Designing a minibinder for CadC

A binder for a helical surface where greasy and charged side chains lie close together must cover the former without burying the latter unpaired. The target posing this problem is the cadmium resistance transcriptional regulatory protein CadC, from Paenibacillus.

Target sequence: MNARTMNEEVSLELCETECPSTEGIALLKETISDDDMIGMAEIFKALADPTRVKVAYMLDRGGELCVCDVAEVLGSSTATASHHLRTLKNKDIAKSRKAGKNVYYSLKDDHIRTLLHMTLEHQKEKM

Starting binder, with 65 residues and two helices: SDDDDDLRFLTGAFDFVADALEEAADQRRKGLLSDDEVAFILQRIIAYLPYAIRVYAERRRRRSQ

Computed backbone of the complex, before any changes:
């Protein structure tokens, strides 16, 4: 399954079931700049990788993890884990701090955590 | 694996949304899309994303049974 095929199917469904209201469109015109759209695109691009989604979930569940912890859970090298964590940081999904020789990563803020819960919906007690 | 397929569905939706946002911004900067056309695209993305998330959550819930 690829994004182009899914896009076409979903677009047709949305058109057949619901059309945007004129009021909703007017509000979007007033509130969304090109820079906002690019910033949003960067966030979704960072999450458009199965391994990076897993890393983001690890940070959500684990709170704050070092590069070695992430590498161990992924079964990857520390260089590979560091690459994914740096990508999340560069896109403002994660933040880091140094403590001695270790670098620790966590989710940037509660807004990112909320987004991940909406998209990852993983391991909830009752569903 | 089946878990990887579910994630590819979700990350494919993210990739599509990212590409659509970037393209809409680029085309508006070039004068190829009006503000109205961009707003319409954004509205469709807003409607699409909750649907894609729900499909992913349903697939994973069924798999974990």
């Amino acid at each position: 399954m690829n994004a182009r095929t899914m896009n076409e199917e979903v677009s047709l469904e949305l058109c057949e079931t619901e059309c945007p209201s004129t009021e909703g469109i007017a509000l979007l015109k007033e509130t969304i700049s090109d820079d906002d759209m690019i910033g949003m695109a960067e966030i979704f691009k960072a999450l458009a990788d199965p391994t990076r989604v897993k890393v983001a979930y690890m940070l959500d569940r684990g709170g704050e993890l070092c590069v070695c912890d992430v590498a161990e859970v992924l079964g990857s090298s520390t260089a590979t884990a560091s690459h994914h964590l740096r990508t999340l940081k560069n896109k403002d999904i994660a933040k880091s701090r140094k403590a001695g020789k270790n670098v620790y990563y966590s989710l940037k803020d509660d807004h990112i955590r909320t987004l991940l819960h909406m998209t990852l919906e993983h391991q909830k007690e009752k569903m | 694996s089946d878990d990887d397929d579910d994630l590819r569905f979700l990350t494919g939706a993210f990739d599509f949304v990212a590409d659509a946002l970037e393209e809409a911004a680029d085309q508006r900067r070039k004068g190829l899309l009006s503000d109205d056309e961009v707003a319409f695209i954004l509205q469709r993305i807003i409607a699409y994303l909750p649907y894609a998330i729900r499909v992913y959550a349903e697939r994973r819930r069924r798999r974990s049974q």

Every structure and effect on binding here comes from computation, not experiment. Each round mutates the current lead, the best design so far, and only predicted improvements carry forward. Residues belong to the binder unless labelled as the target's.

Problem 1. In helix 1, E22 touches target A41, while R28 pairs with target D34 and hydrogen-bonds to the backbone of target I32. What's E22L+R28Q likely to do to binding?

Solution. Likely diminish it. No reliable bound structure emerges. Losing arginine's salt bridge is a plausible cause, though neither mutation is tested alone.

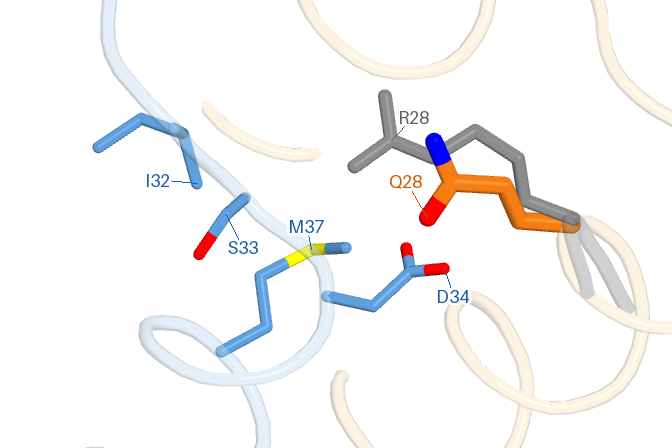
R28Q on the earlier pose near target I32 and D34, with the old side chain gray, the new orange and target residues blue. Throughout, dashed lines are the polar contacts of just the one model drawn; the discussion ignores those that don't recur across predictions.

Problem 2. In helix 2, D36 forms a salt bridge with target K29, and V38 meets target M37. Would D36V+V38Q hurt how this binder sticks?

Solution. Yes, it's predicted to hurt. The variant's placement is uncertain, but it probably sacrifices both a charge pair and a greasy contact.

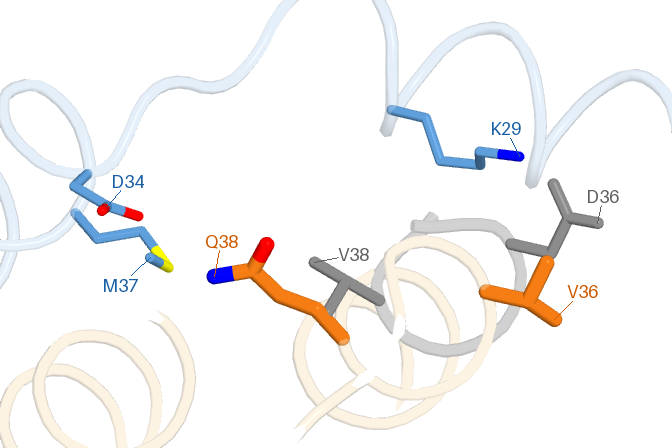
D36V+V38Q with target K29, D34 and M37.

Problem 3. D35 and Y48, in helix 2, only graze target K29 and L14, respectively. What verdict would you give D35P+Y48F?

Solution. Unfavourable; predicted binding goes down. There is no dependable pose, and such faint original contacts do not explain the loss.

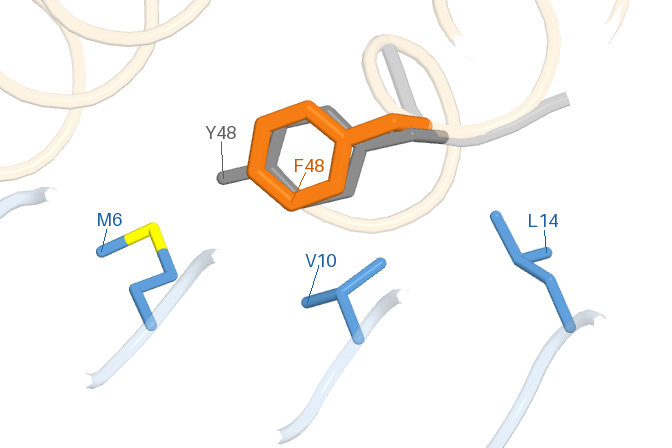
Y48F on the earlier pose, with target M6, V10 and L14.

Problem 4. L7 rests on target P50 and K54, F14 lies against target F44, L47 and A48, and R60 has no lasting partner. Does L7Q+F14L+R60I help or harm binding?

Solution. Harms, by prediction. The new contacts are unresolved, but a polar glutamine and a smaller leucine may weaken helix 1's hydrophobic face.

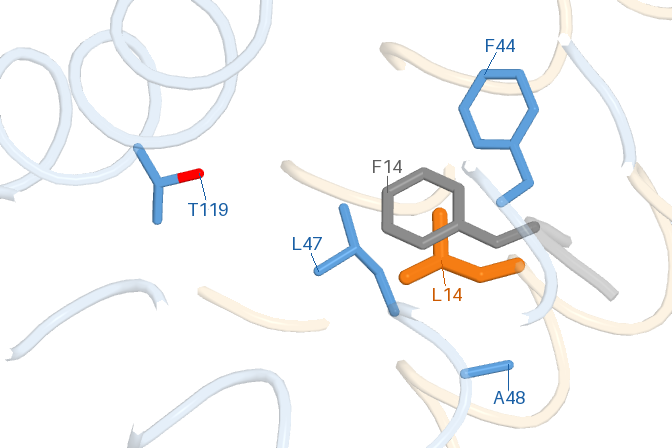
F14L with target F44, L47 and A48.

Problem 5. R29 pairs with target D34 and D35, while the binder's own D35 brushes target K29. Is R29N+D35V better, worse or the same as the current lead?

Solution. Worse for predicted binding, with no trustworthy pose. Neutral asparagine presumably cannot replace arginine's attraction to this acidic patch.

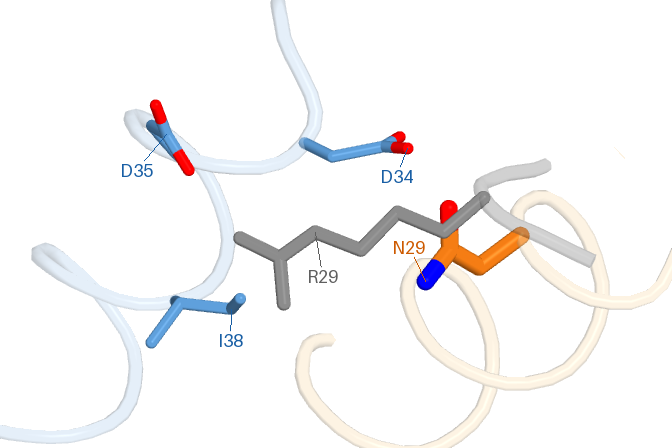
R29N with target D34, D35 and I38.

Problem 6. A57, late in helix 2, makes no consistent contact. What's A57S likely to do to binding?

Solution. Likely enhance it, so it is kept. S57 meets target H122, suggesting that a small polar side chain suits this histidine-bearing edge.

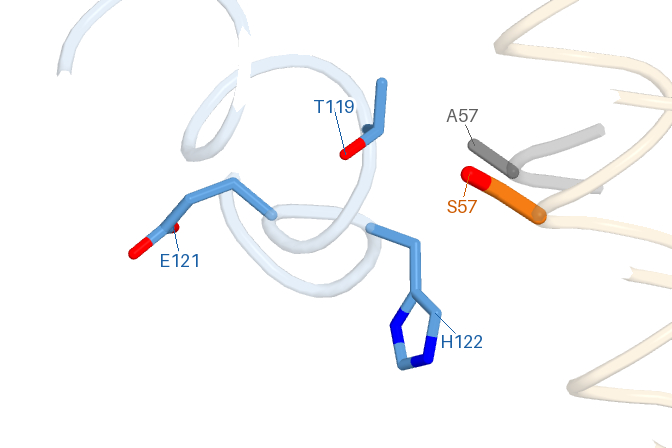
A57S with target T119, E121 and H122.

Problem 7. E22 sits against target A41, and R60 remains unengaged. Would E22L+R60V hurt binding?

Solution. No, it should help, actually, and both carry forward. L22 covers target I38 and A41, while V60 reaches target Q123. Added nonpolar packing may explain the gain, which also points suspicion at R28Q in round 1.

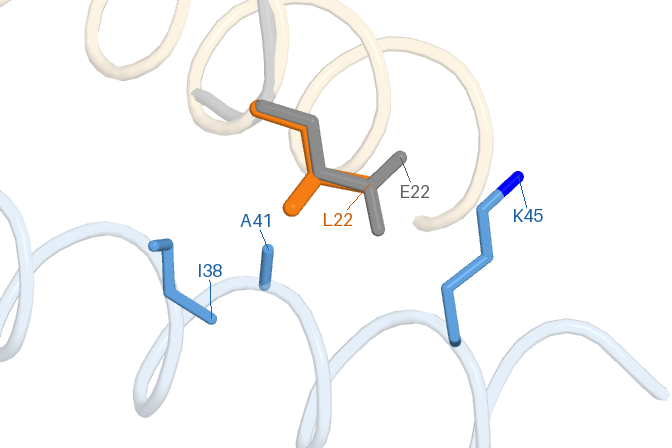
E22L with target I38, A41 and K45, the old binder overlaid on the new pose.

Problem 8. T11 lies against target A48, D49 and P50; Y56 has no regular partner. What verdict would you give T11A+Y56F?

Solution. Favourable; predicted binding goes up, and both stay. A11 keeps the same neighbours and F56 remains unengaged. R8 gains target P50 and F14 gains target V53, although D4 loses its salt bridge to target K54. Alanine may let helix 1 settle closer to this target loop.

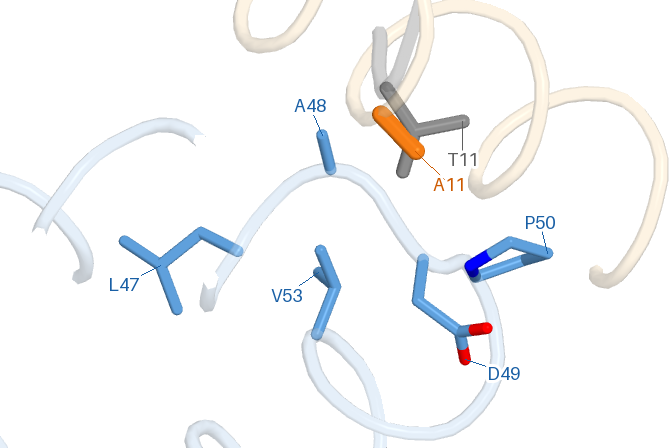
T11A with target A48, D49 and P50.

Problem 9. A18 nestles among target A41, F44 and K45, and I53 touches target T119. Tell me plainly: does A18Y+I53H help or harm?

Solution. It harms modelled binding. Y18 keeps those neighbours and H53 meets target H117 and M118, but the binder shifts. R8, D19 and L22 lose target P50, K45 and A41, respectively. Tyrosine may be too bulky, or histidine too polar.

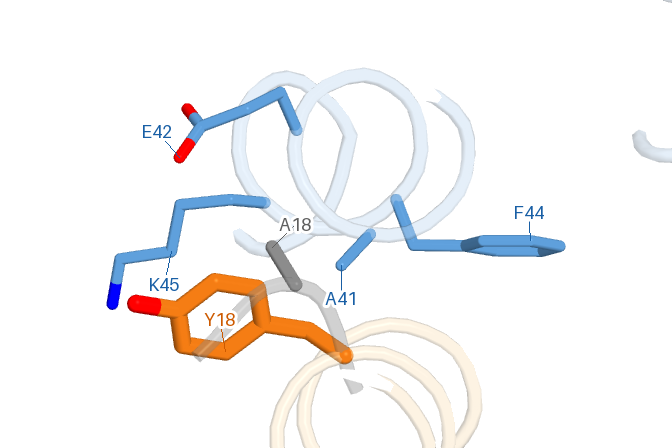
A18Y with target A41, F44 and K45.

Problem 10. L22 covers target I38 and A41, while V60 now lacks a stable contact. Is L22D+V60A better, worse or the same as the current lead?

Solution. Worse, by prediction. The binder moves and S57 regains target H122, but D22 scarcely reaches leucine's former partners. A short, charged side chain probably suits that greasy patch poorly.

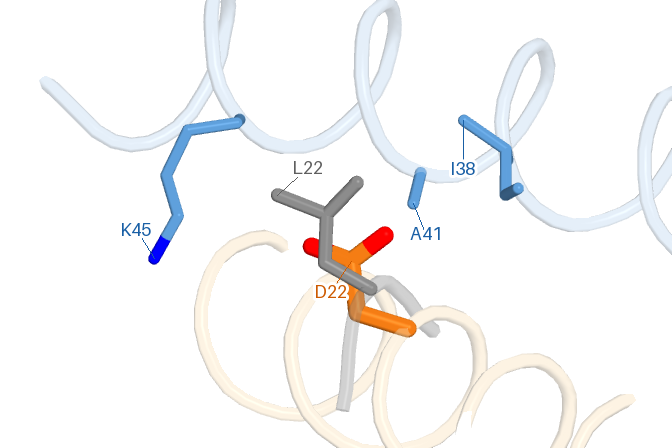
L22D with target I38, A41 and K45.

Problem 11. A24 grazes target M37, and I53 rests on target T119. What's A24T+I53F likely to do to binding?

Solution. Likely enhance it; both join the current lead. In an adjusted pose, T24 presses against target M37, F53 spans target L115, M118 and T119, and L10 gains target Y57. Both larger side chains plausibly fill spare space.

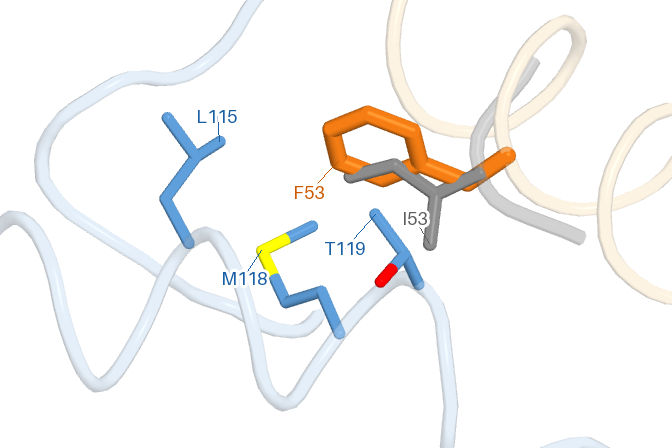
I53F with target L115, M118 and T119.

Problem 12. V17 touches target F44, D35 skims target K29, and the binder's P50 has no firm contact. Would V17T+D35P+P50M hurt binding?

Solution. No, it should help, and all three are kept. T17 retains target F44, P35 meets target K29, and M50 reaches target M118. As the binder shifts, F56 gains target Y57 and S57 gains target L120, while V38 leaves target M37. Proline generally suits a helix's start better than its middle, which may contribute alongside methionine's reach.

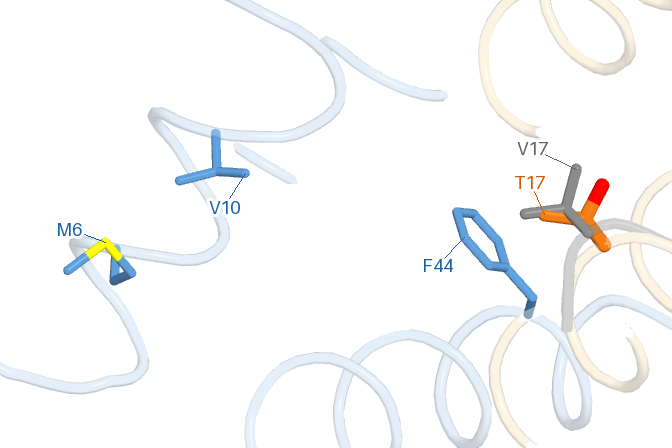
V17T with target M6, V10 and F44.

Problem 13. D15 forms a salt bridge with target K45 and touches target A48; K30 has no persistent partner. What verdict would you give D15N+K30R?

Solution. Neutral; predicted binding is about flat, so neither is kept. N15 retains target A48 and hydrogen-bonds to target K45, perhaps compensating for the lost charge pair. R30 stays unengaged.

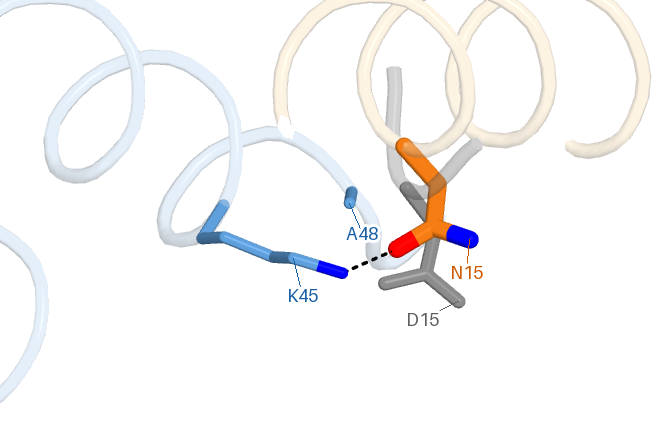
D15N with target K45 and A48.

Problem 14. F53 covers target L115, M118 and T119, S57 meets target L120 and H122, and V60 touches target L120. Does F53I+S57A+V60R help or harm?

Solution. It greatly harms predicted binding. I53 loses target L115, A57 touches only target T119, and R60 disengages. L10 also loses target Y57, and F56 loses target L120. Together, these reversions appear to loosen the far end of helix 2 from the target.

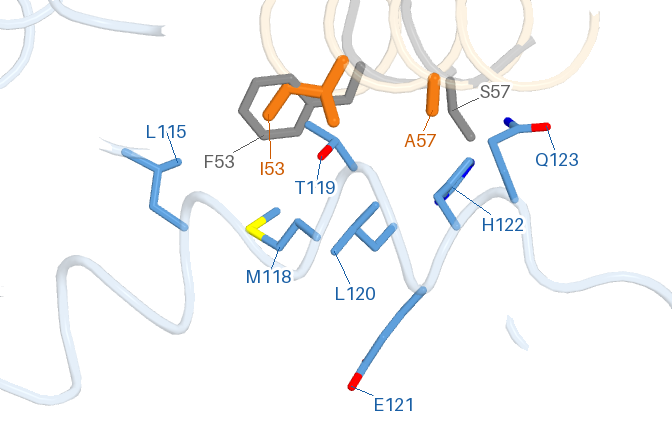
F53I+S57A with target L115, M118, T119, L120 and H122.

Problem 15. F14 contacts target F44, L47, A48 and V53; S57 contacts target L120 and H122. Is F14I+S57N better, worse or the same as the current lead?

Solution. About the same in predicted binding, so the current lead stands. I14 loses target V53, while N57 hydrogen-bonds to target Y57 and the backbone of target L116. The pose shifts, bringing L10 to target V53 and F53 to target Y57 and L116, but parting L10 and F56 from target T119. Gains and losses seem to cancel.

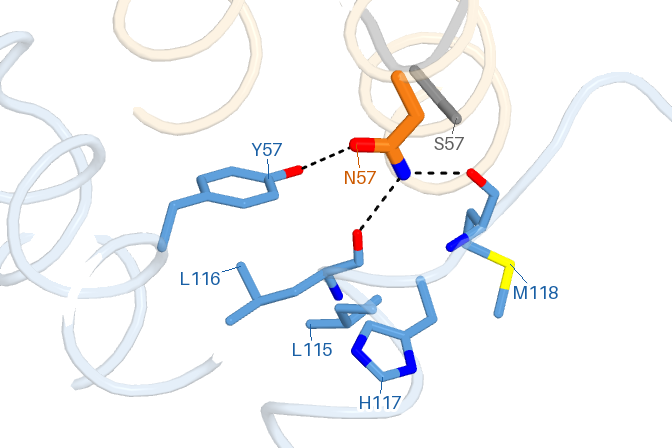
S57N with target Y57 and L116, the old binder overlaid on the new pose.

Problem 16. F14 occupies the patch around target F44 and L47, A39 touches target K29, and Q43 meets target I25. What's F14N+A39L+Q43V likely to do to binding?

Solution. Likely diminish it sharply. No reliable complex is modelled. Burying polar asparagine among hydrophobic residues is a plausible cause, though leucine at 39 could also crowd the interface.

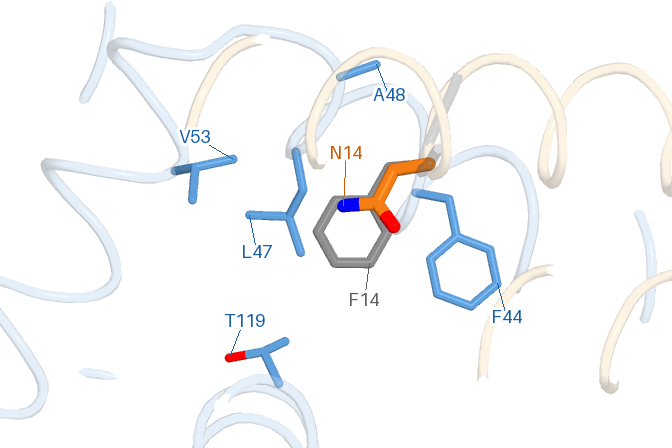
F14N on the earlier pose, with target F44, L47, A48 and V53.

Problem 17. L7 touches target P50, V53, K54 and Y57, and A11 faces target A48, D49 and P50. Would L7I+A11N hurt binding?

Solution. Yes, it's predicted to hurt badly, leaving the pose uncertain. Asparagine may not fit where alanine and threonine do, and isoleucine's branching may spoil the packing at 7.

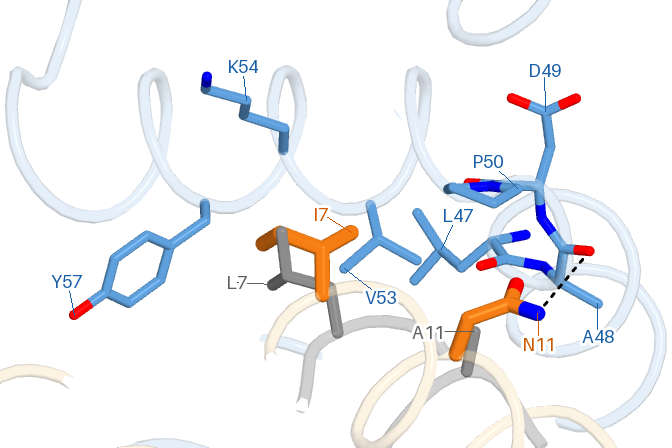
L7I+A11N with target A48, D49, P50, V53 and K54.

Problem 18. R8 touches target P50, A18 sits among target A41, F44 and K45, and Q43 meets target I25. What verdict would you give R8K+A18R+Q43I?

Solution. Unfavourable; predicted binding falls steeply, with no dependable structure. Arginine would put bulk and positive charge beside target K45. This echoes tyrosine in round 9, although neither round isolates position 18.

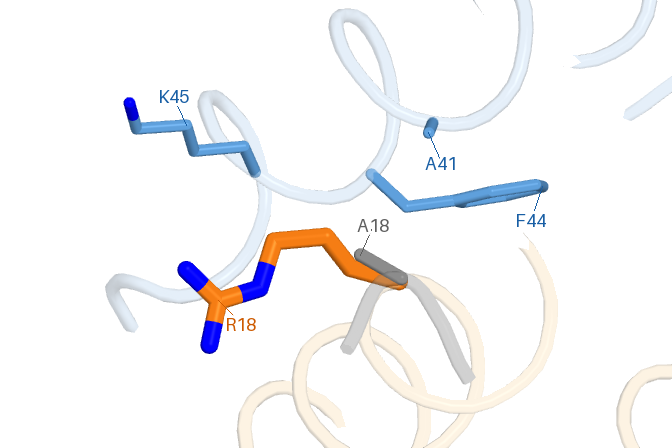
A18R with target A41, F44 and K45.

The best design comes from round 12 and carries T11A+V17T+E22L+A24T+D35P+P50M+I53F+Y56F+A57S+R60V. Its interface is confidently modelled, and its predicted binding is far better than the starting binder's.

Final sequence: SDDDDDLRFLAGAFDFTADALLETADQRRKGLLSPDEVAFILQRIIAYLMYAFRVFSERVRRRSQ

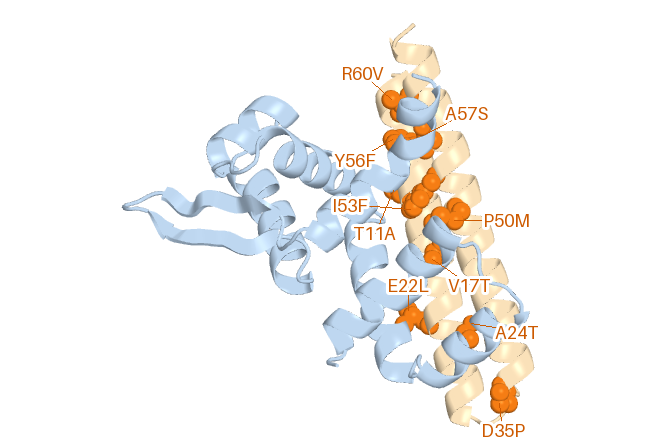
The final complex, with the target pale blue, the binder pale orange and side chains changed from the start as orange spheres.

The predictions favor a largely hydrophobic helix 1: L7 and F14 toward target V53, L21 against target F44, and L22 over target I38 and A41, with small alanines at 11 and 18. On helix 2, they favor nonpolar M50, F53, F56 and V60 along target L115 to L120, with a small polar residue at 57. At the edges, they favor R28 beside target D34, D36 beside target K29, and acidic or hydrogen-bonding partners at 15 and 19 for target K45.

Most mutations come in groups, so individual preferences remain inferences. The predictions argue against bulk at 11 or 18, polarity at 14, an acid at 22, and stripping away either the charge pairs at 28 and 36 or the packing from 53 to 60.